# Side-chain changes in a nanobody against UPF0102 protein BCF55_1764

The target is UPF0102 protein BCF55_1764 from Aquificaceae, possibly a single domain of it.

Target sequence: MRRGSEYEEIAARYLENLGYLILAKNYHCGSGEIDIVALEGKELVFVEVKGGRDTEFGHPAERFNAKKLTRMLSCVFRFMEERSLDMPFRIDLLVVLEGRIEHYKNLGYY

Starting nanobody: QVQLVESGGGLVQTGDSLRLSCAASGRTDSILAMGWFRQAPGKERELVAAILWNDGSTYYADFAKGRFTISRDNAKNMLYLRMSSLKPEDTAVYYCAAIAPIRIGGRPSNRLYWGQGTQVTVSS

Structure prediction before any mutation:
């Protein structure tokens, strides 16, 4: 079974191969954490990375619980304020599975 | 597209209570989340509390737990922060923030909006 840091490296490589610029990994903001912060064109992408077996993700859409989402949003604010960024953003989920990655864009708002 | 105006700040004494308000206007029908942030002199802006607009789920910074209460009124597009047991270290400019969806071309995205802030000063 892979460790969480191995899943994050796989996810970062996947994003780089798609042309994203990795801005930060394991970004901490008090009690919250963002696994990967990346740039896709002119959009900031805050990424949660999960690893697991296919059977644990029977339905592809996974929602963040409210506590996790609000902690991520606090990190979004801090990251953008620290760097004086005023640009669009989204929160993505990358699920690292054996042999593939499932990429859910802008998850948790709909 | 979203405008935020804070009110309710002022000078109070240690131990006092104060309620801040934030009025949201403009394209408010799709606000996803709102929050209160503060910035003390010489310090970075920090999260105080946040609320998810749809279900009312809340988050509080450690320093705010037990003393501050975030709440909302969806019908009036109002966000509130009730602060009790105020201390001199709570002195700061308090900002209202909102996250709302936007579209970039045909793709959905989000944007963060800020108010101008309201000053809270707590004297010893």
């Amino acid at each position: 079974m892979r460790r969480g840091s191995e899943y994050e490296e796989i996810a970062a490589r996947y994003l780089e191969n798609l042309g994203y610029l990795i801005l930060a990994k394991n970004y901490h903001c008090g009690s919250g954490e963002i696994d990967i912060v990346a740039l896709e064109g002119k959009e900031l992408v805050f990424v949660e990375v999960k690893g697991g077996r296919d059977t644990e993700f029977g339905h592809p859409a996974e929602r963040f619980n409210a506590k996790k989402l609000t902690r991520m949003l606090s990190c979004v604010f801090r990251f953008m304020e620290e760097r004086s960024l005023d640009m669009p953003f989204r929160i993505d989920l990358l699920v690292v599975l054996e042999g593939r990655i499932e990429h859910y864009k802008n998850l948790g708002y709909y | 597209q979203v405008q935020l105006v804070e009110s309710g700040g002022g000078l109070v004494q240690t131990g006092d209570s104060l309620r801040l308000s934030c009025a949201a206007s403009g394209r408010t029908d799709s606000i996803l989340a709102m929050g209160w942030f503060r910035q003390a002199p010489g310090k970075e802006r920090e999260l105080v509390a946040a609320i998810l607009w749809n279900d009312g789920s809340t988050y509080y910074a450690d320093f705010a737990k037990g003393r501050f209460t975030i709440s909302r009124d969806n019908a009036k597009n109002m966000l509130y922060l009730r602060m009790s047991s105020l201390k001199p270290e709570d002195t700061a400019v308090y900002y209202c923030a909102a996250i709302a969806p936007i579209r970039i071309g045909g793709r959905p995205s989000n944007r963060l909006y800020w108010g101008q802030g309201t000053q809270v000063t707590v004297s010893s």

Numbering is sequential along each chain, with no antibody scheme. All structures and outcomes here come from prediction, not from experiment.

The starting nanobody rests its framework and CDR2 on a target helix, with binder F37, R45, L112 (from CDR3) and W114 around target F77. CDR3 also reaches the target's strands, where binder S109 and N110 hydrogen bond to the backbone of F89. Binder R107 and R111 form salt bridges with target E43 and D86, respectively. Each mutant is compared with the template, the best design up to that point.

## I to V at position 104, N to G at position 110

This CDR3 mutant is computed to be strongly unfavorable. Binder I104 lies against target E43 and P88, while N110 bonds to target F89 and N106. Both changes remove atoms and glycine adds flexibility, but the mutant cannot be placed reliably, leaving the cause unresolved.

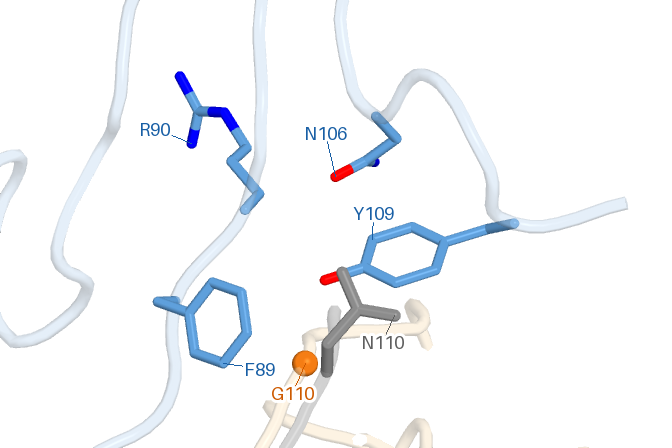
N to G at position 110 beside target F89, R90, N106 and Y109, with the old side chain gray, the new residue orange and the target blue. These views use one predicted model apiece and draw its polar contacts as dashes; some don't hold up in repeat predictions, and the text doesn't count them.

## I to Y at position 104, N to F at position 110

The pair comes out ahead in the prediction and becomes the template. Binder Y104 keeps target E43 and P88 and reaches K42. Binder F110 gives up asparagine's side-chain hydrogen bonds but retains the backbone pairing with target F89, its ring meeting F89, G108 and Y109. Broader aromatic coverage may explain the gain, though neither change can be credited alone.

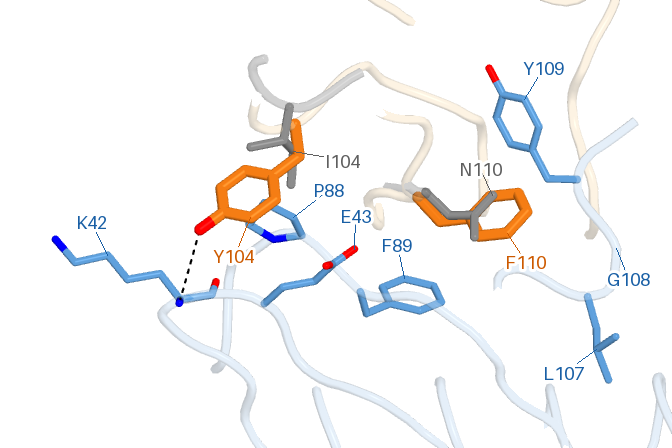
The changes at positions 104 and 110, with target K42, E43, P88, F89 and Y109.

## I to Y at position 99, F to L at position 110

A large predicted loss follows. The template's I99 touches target F77 and F89, close to F110. Crowding at one position or reduced coverage at the other could be responsible, but the modelled complex is too uncertain to tell.

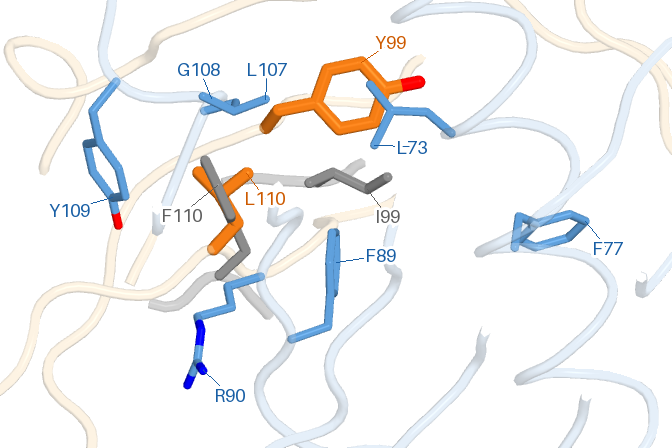
The changes at positions 99 and 110, with target L73, F77, F89 and Y109.

## S to W at position 109

This change is predicted to be highly deleterious. Binder S109 hydrogen bonds to target E43 and the F89 backbone. Tryptophan spreads over target E43, P88, F89 and R90, but those bonds vanish and binder Y104 loses target K42 and E43. A small, polar side chain seems to suit this site better than bulk.

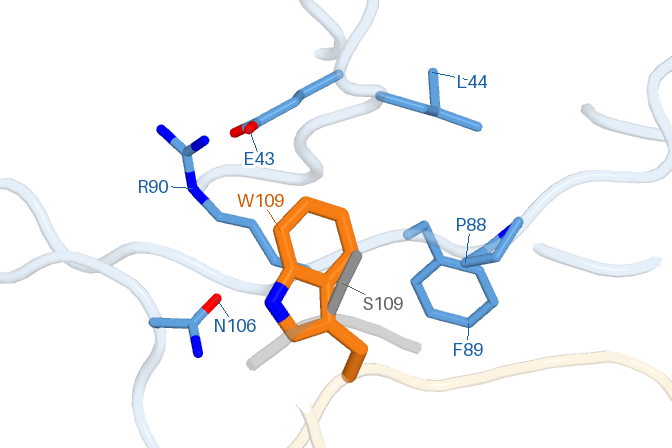
S to W at position 109, with target E43, P88, F89 and R90.

## S to N at position 57, R to L at position 103

These changes are computed to be favorable and are carried forward. In CDR2, S57 only grazes target A66 and T70, whereas the longer N57 settles against T70. Binder position 103 hardly reaches target Y109 as either residue. The contacts explain little, and the credit is shared.

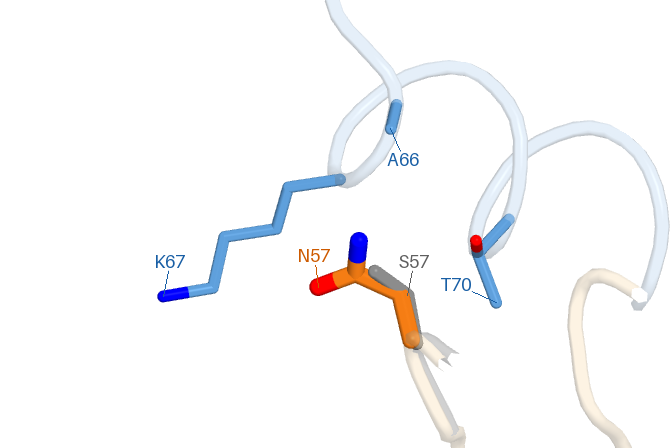
S to N at position 57, with target A66, K67 and T70.

## Y to S at position 104

The mutant falls far behind in the prediction. Serine holds none of tyrosine's contacts with target K42, E43 and P88, and binder S109 loses its bond to the target F89 backbone. The ring probably both covers this patch and steadies the loop.

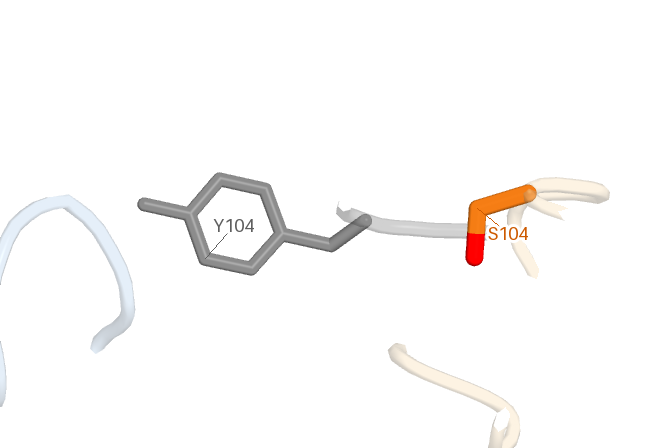
Y to S at position 104, with the old binder laid onto the new pose and no target residue near enough to draw.

## I to Y at position 99, S to D at position 109

The predicted loss is large, and the nanobody adopts a different pose. Binder Y99 keeps target L73 but trades F77 and F89 for I91. Binder D109 loses serine's hydrogen bonds and merely brushes target N106. Repulsion from target E43 is plausible, although tyrosine's bulk could also contribute.

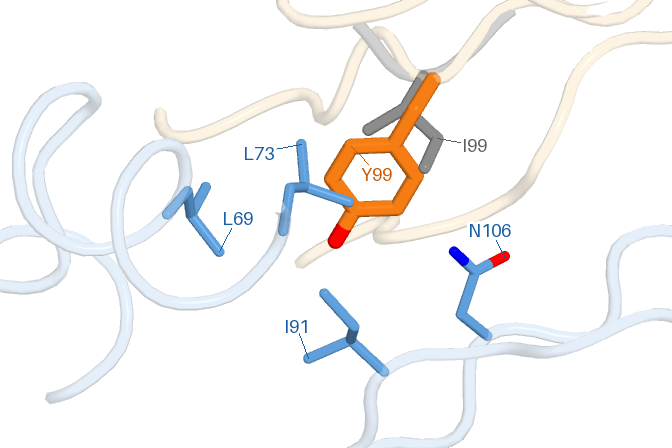
I to Y at position 99 near target L69, L73, I91 and N106, with the old binder laid onto the new pose.

## G to F at position 35, A to I at position 98

This mutant comes out behind in the prediction. In CDR1, G35 scarcely meets target F77, whereas F35 contacts L73, S74 and F77. Binder position 98 remains marginal, and binder Y59 shifts from target S74 to T70. Filling this space may disturb the seating on the helix.

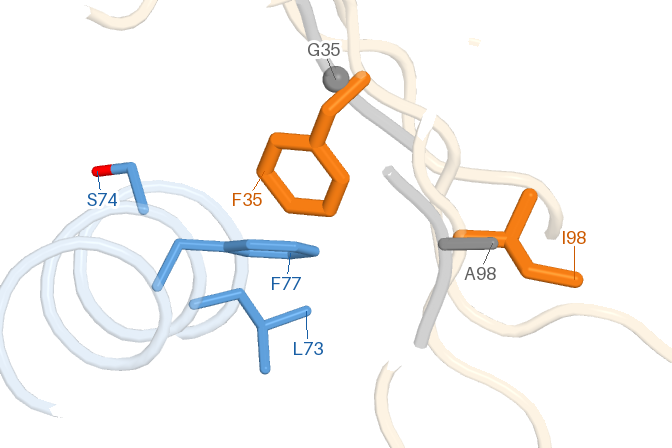
The changes at positions 35 and 98, with target L73, S74 and F77.

## L to I at position 32

The swap is predicted to be strongly deleterious. Binder L32, in CDR1, rests against target L73, which isoleucine hardly reaches. Branching nearer the backbone apparently spoils the fit, and a new hydrogen bond from binder Y104 to the target K42 backbone does not compensate.

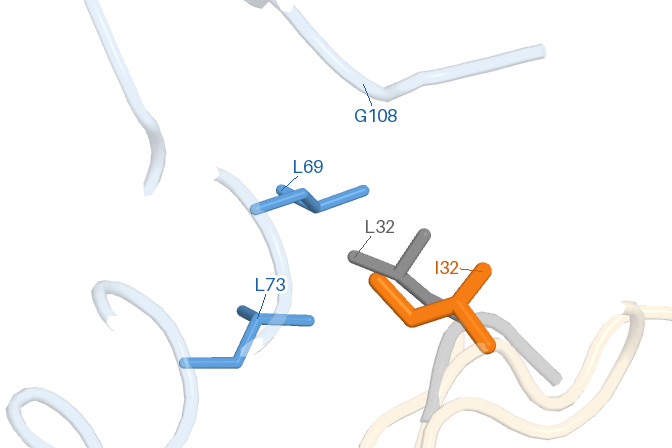
L to I at position 32, with target L69, L73 and G108.

## R to Y at position 111

This change is predicted to be neutral, so the template keeps arginine. The salt bridge to target D86 gives way to a hydrogen bond and contact with D86 and M87, while binder I102 loses target P88. A positive charge appears dispensable here.

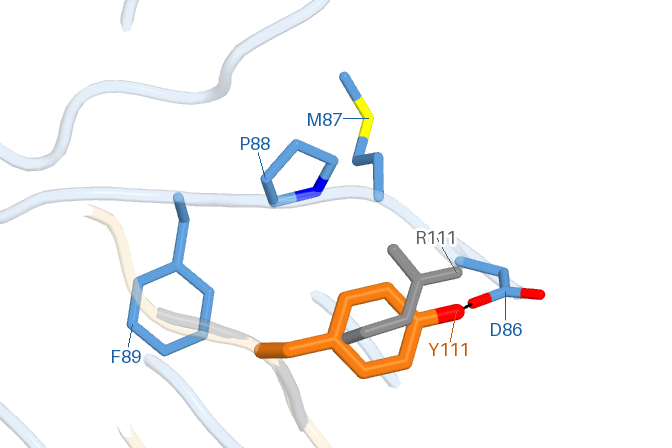
R to Y at position 111, with target D86, M87 and P88.

## Y to H at position 59, I to D at position 99

Together these are computed to be very unfavorable. The template's Y59 bonds to the target S31 backbone and lies along R71 and S74, while its I99 sits among target L73, F77 and F89. Burying a charge there would probably be costly, but no dependable pose emerges and the histidine may also matter.

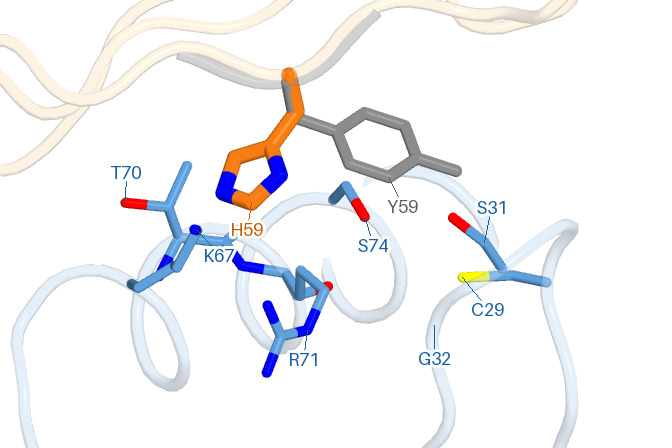
Y to H at position 59 near target S31, R71 and S74, with the mutant laid onto the template's pose.

## I to W at position 102, Y to R at position 104

The result is a large predicted loss. Binder W102 still meets target P88 but lacks isoleucine's backbone bond to target Y109. Binder R104 finds no lasting partner, despite the acidic target E43 nearby, and binder S109 loses its hydrogen bonds. This resembles the serine mutant at 104, though tryptophan's share is unknown.

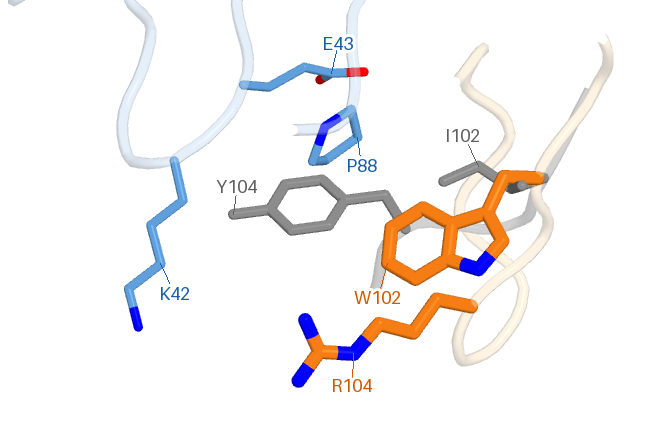
The changes at positions 102 and 104, with target K42, E43 and P88.

## M to A at position 34, L to Y at position 112

This pair ends far behind in the prediction. Binder A34 loses methionine's faint contact with target F77. Binder Y112 keeps F77, exchanges target M80 for F89 and bonds to the target L73 backbone. Meanwhile binder L32 leaves target L73 and binder R45 loses its salt bridge to target E81, suggesting a shifted fit.

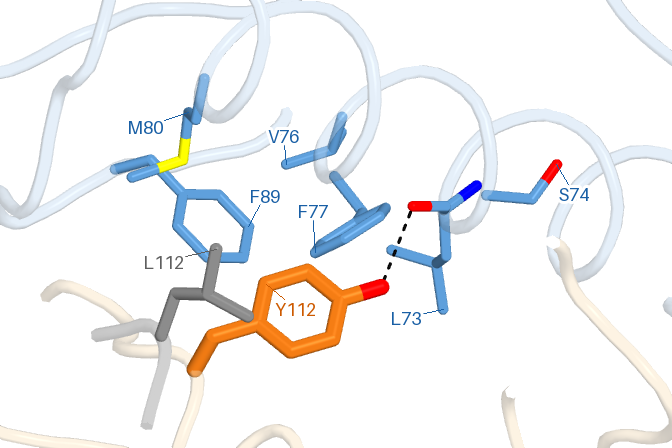
L to Y at position 112, with target L73, F77, M80 and F89.

## L to F at position 52, P to L at position 108

The combination is predicted to be sharply deleterious. Binder F52 moves from leucine's partners, target A66 and L69, to T70 and L73. Binder L108 replaces proline's contact with target Y109 by a backbone bond to target N106. Either displacement along the helix or a looser CDR3 could be responsible.

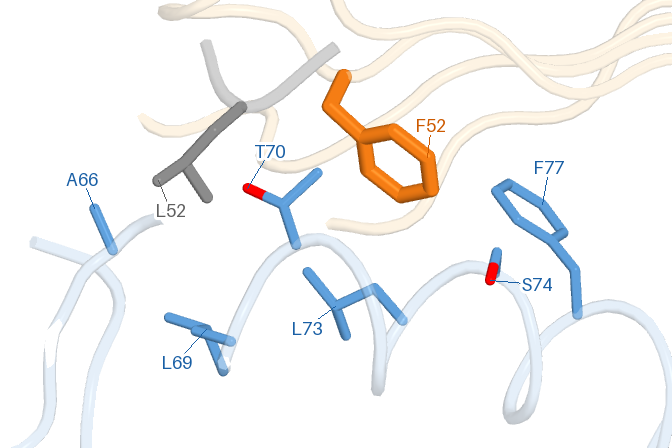
L to F at position 52, with target A66, L69, T70 and L73.

## P to R at position 101

This change is predicted to be beneficial and joins the template. Like proline, binder R101 touches target Y109, but it also hydrogen bonds to the backbone of target G108 and Y109. Its long, donor-rich side chain seems well suited to that terminal loop.

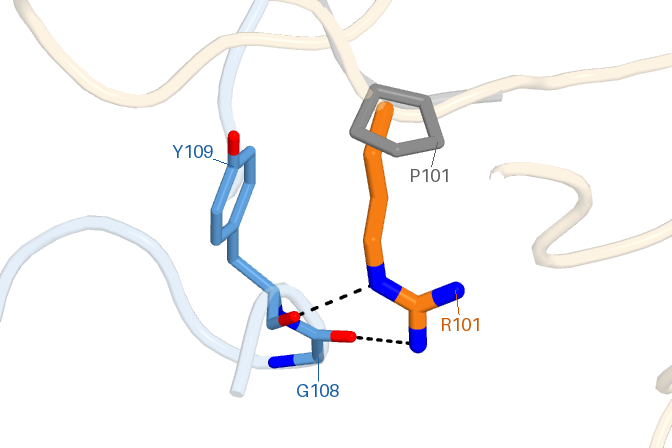
P to R at position 101, with target G108 and Y109.

## F to W at position 110

The mutant is computed to be unfavorable. Binder W110 preserves the backbone pairing and contact with target F89 but loses I91, G108 and Y109. Binder R101 and I102 also lose their bonds to the terminal loop, suggesting that the larger ring is too big.

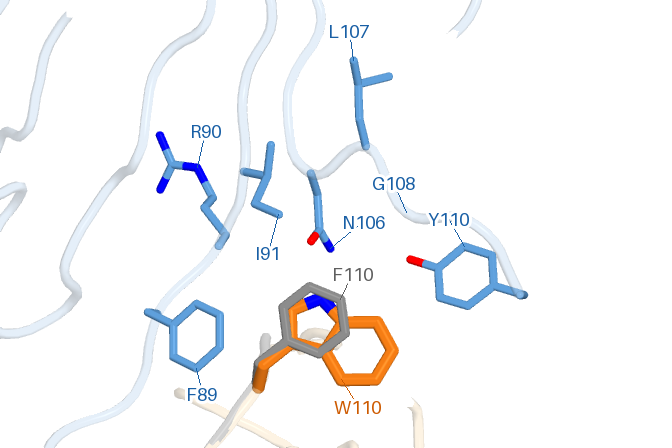
F to W at position 110, with target F89, I91, N106 and G108.

## The resulting design

The best design carries N57, R101, L103, Y104 and F110. It is predicted to be far better than the start, with a confidently modelled interface.

Final sequence: QVQLVESGGGLVQTGDSLRLSCAASGRTDSILAMGWFRQAPGKERELVAAILWNDGNTYYADFAKGRFTISRDNAKNMLYLRMSSLKPEDTAVYYCAAIARILYGGRPSFRLYWGQGTQVTVSS

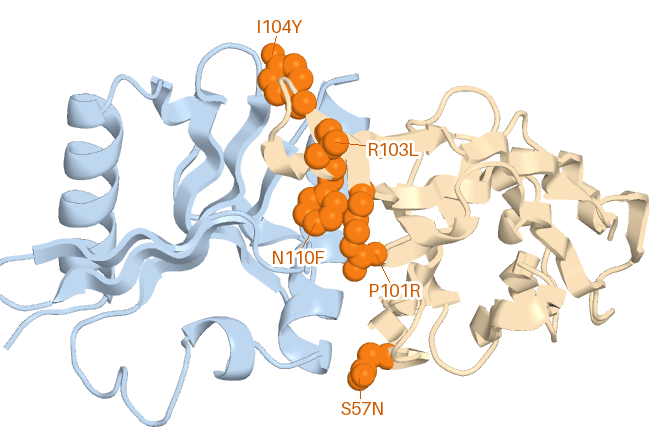
The whole final complex, with the target pale blue, the binder pale orange and the changed side chains as orange spheres.

The predictions favor a CDR3 anchored at target F89, with small, polar S109 and backbone pairing from position 110, where phenylalanine outdoes tryptophan. They favor tyrosine at binder 104, over target E43 and P88, and arginine at 101, against the target's terminal backbone. On the helix, they favor leucine at binder 32 against target L73. Aliphatic residues at binder 52, 99 and 112 also look preferable, although these were changed only in pairs. Binder 111 accepts arginine or tyrosine. The changes to avoid are shrinking 104, enlarging 109 and, less certainly, crowding the helix or placing acids at 99 or 109.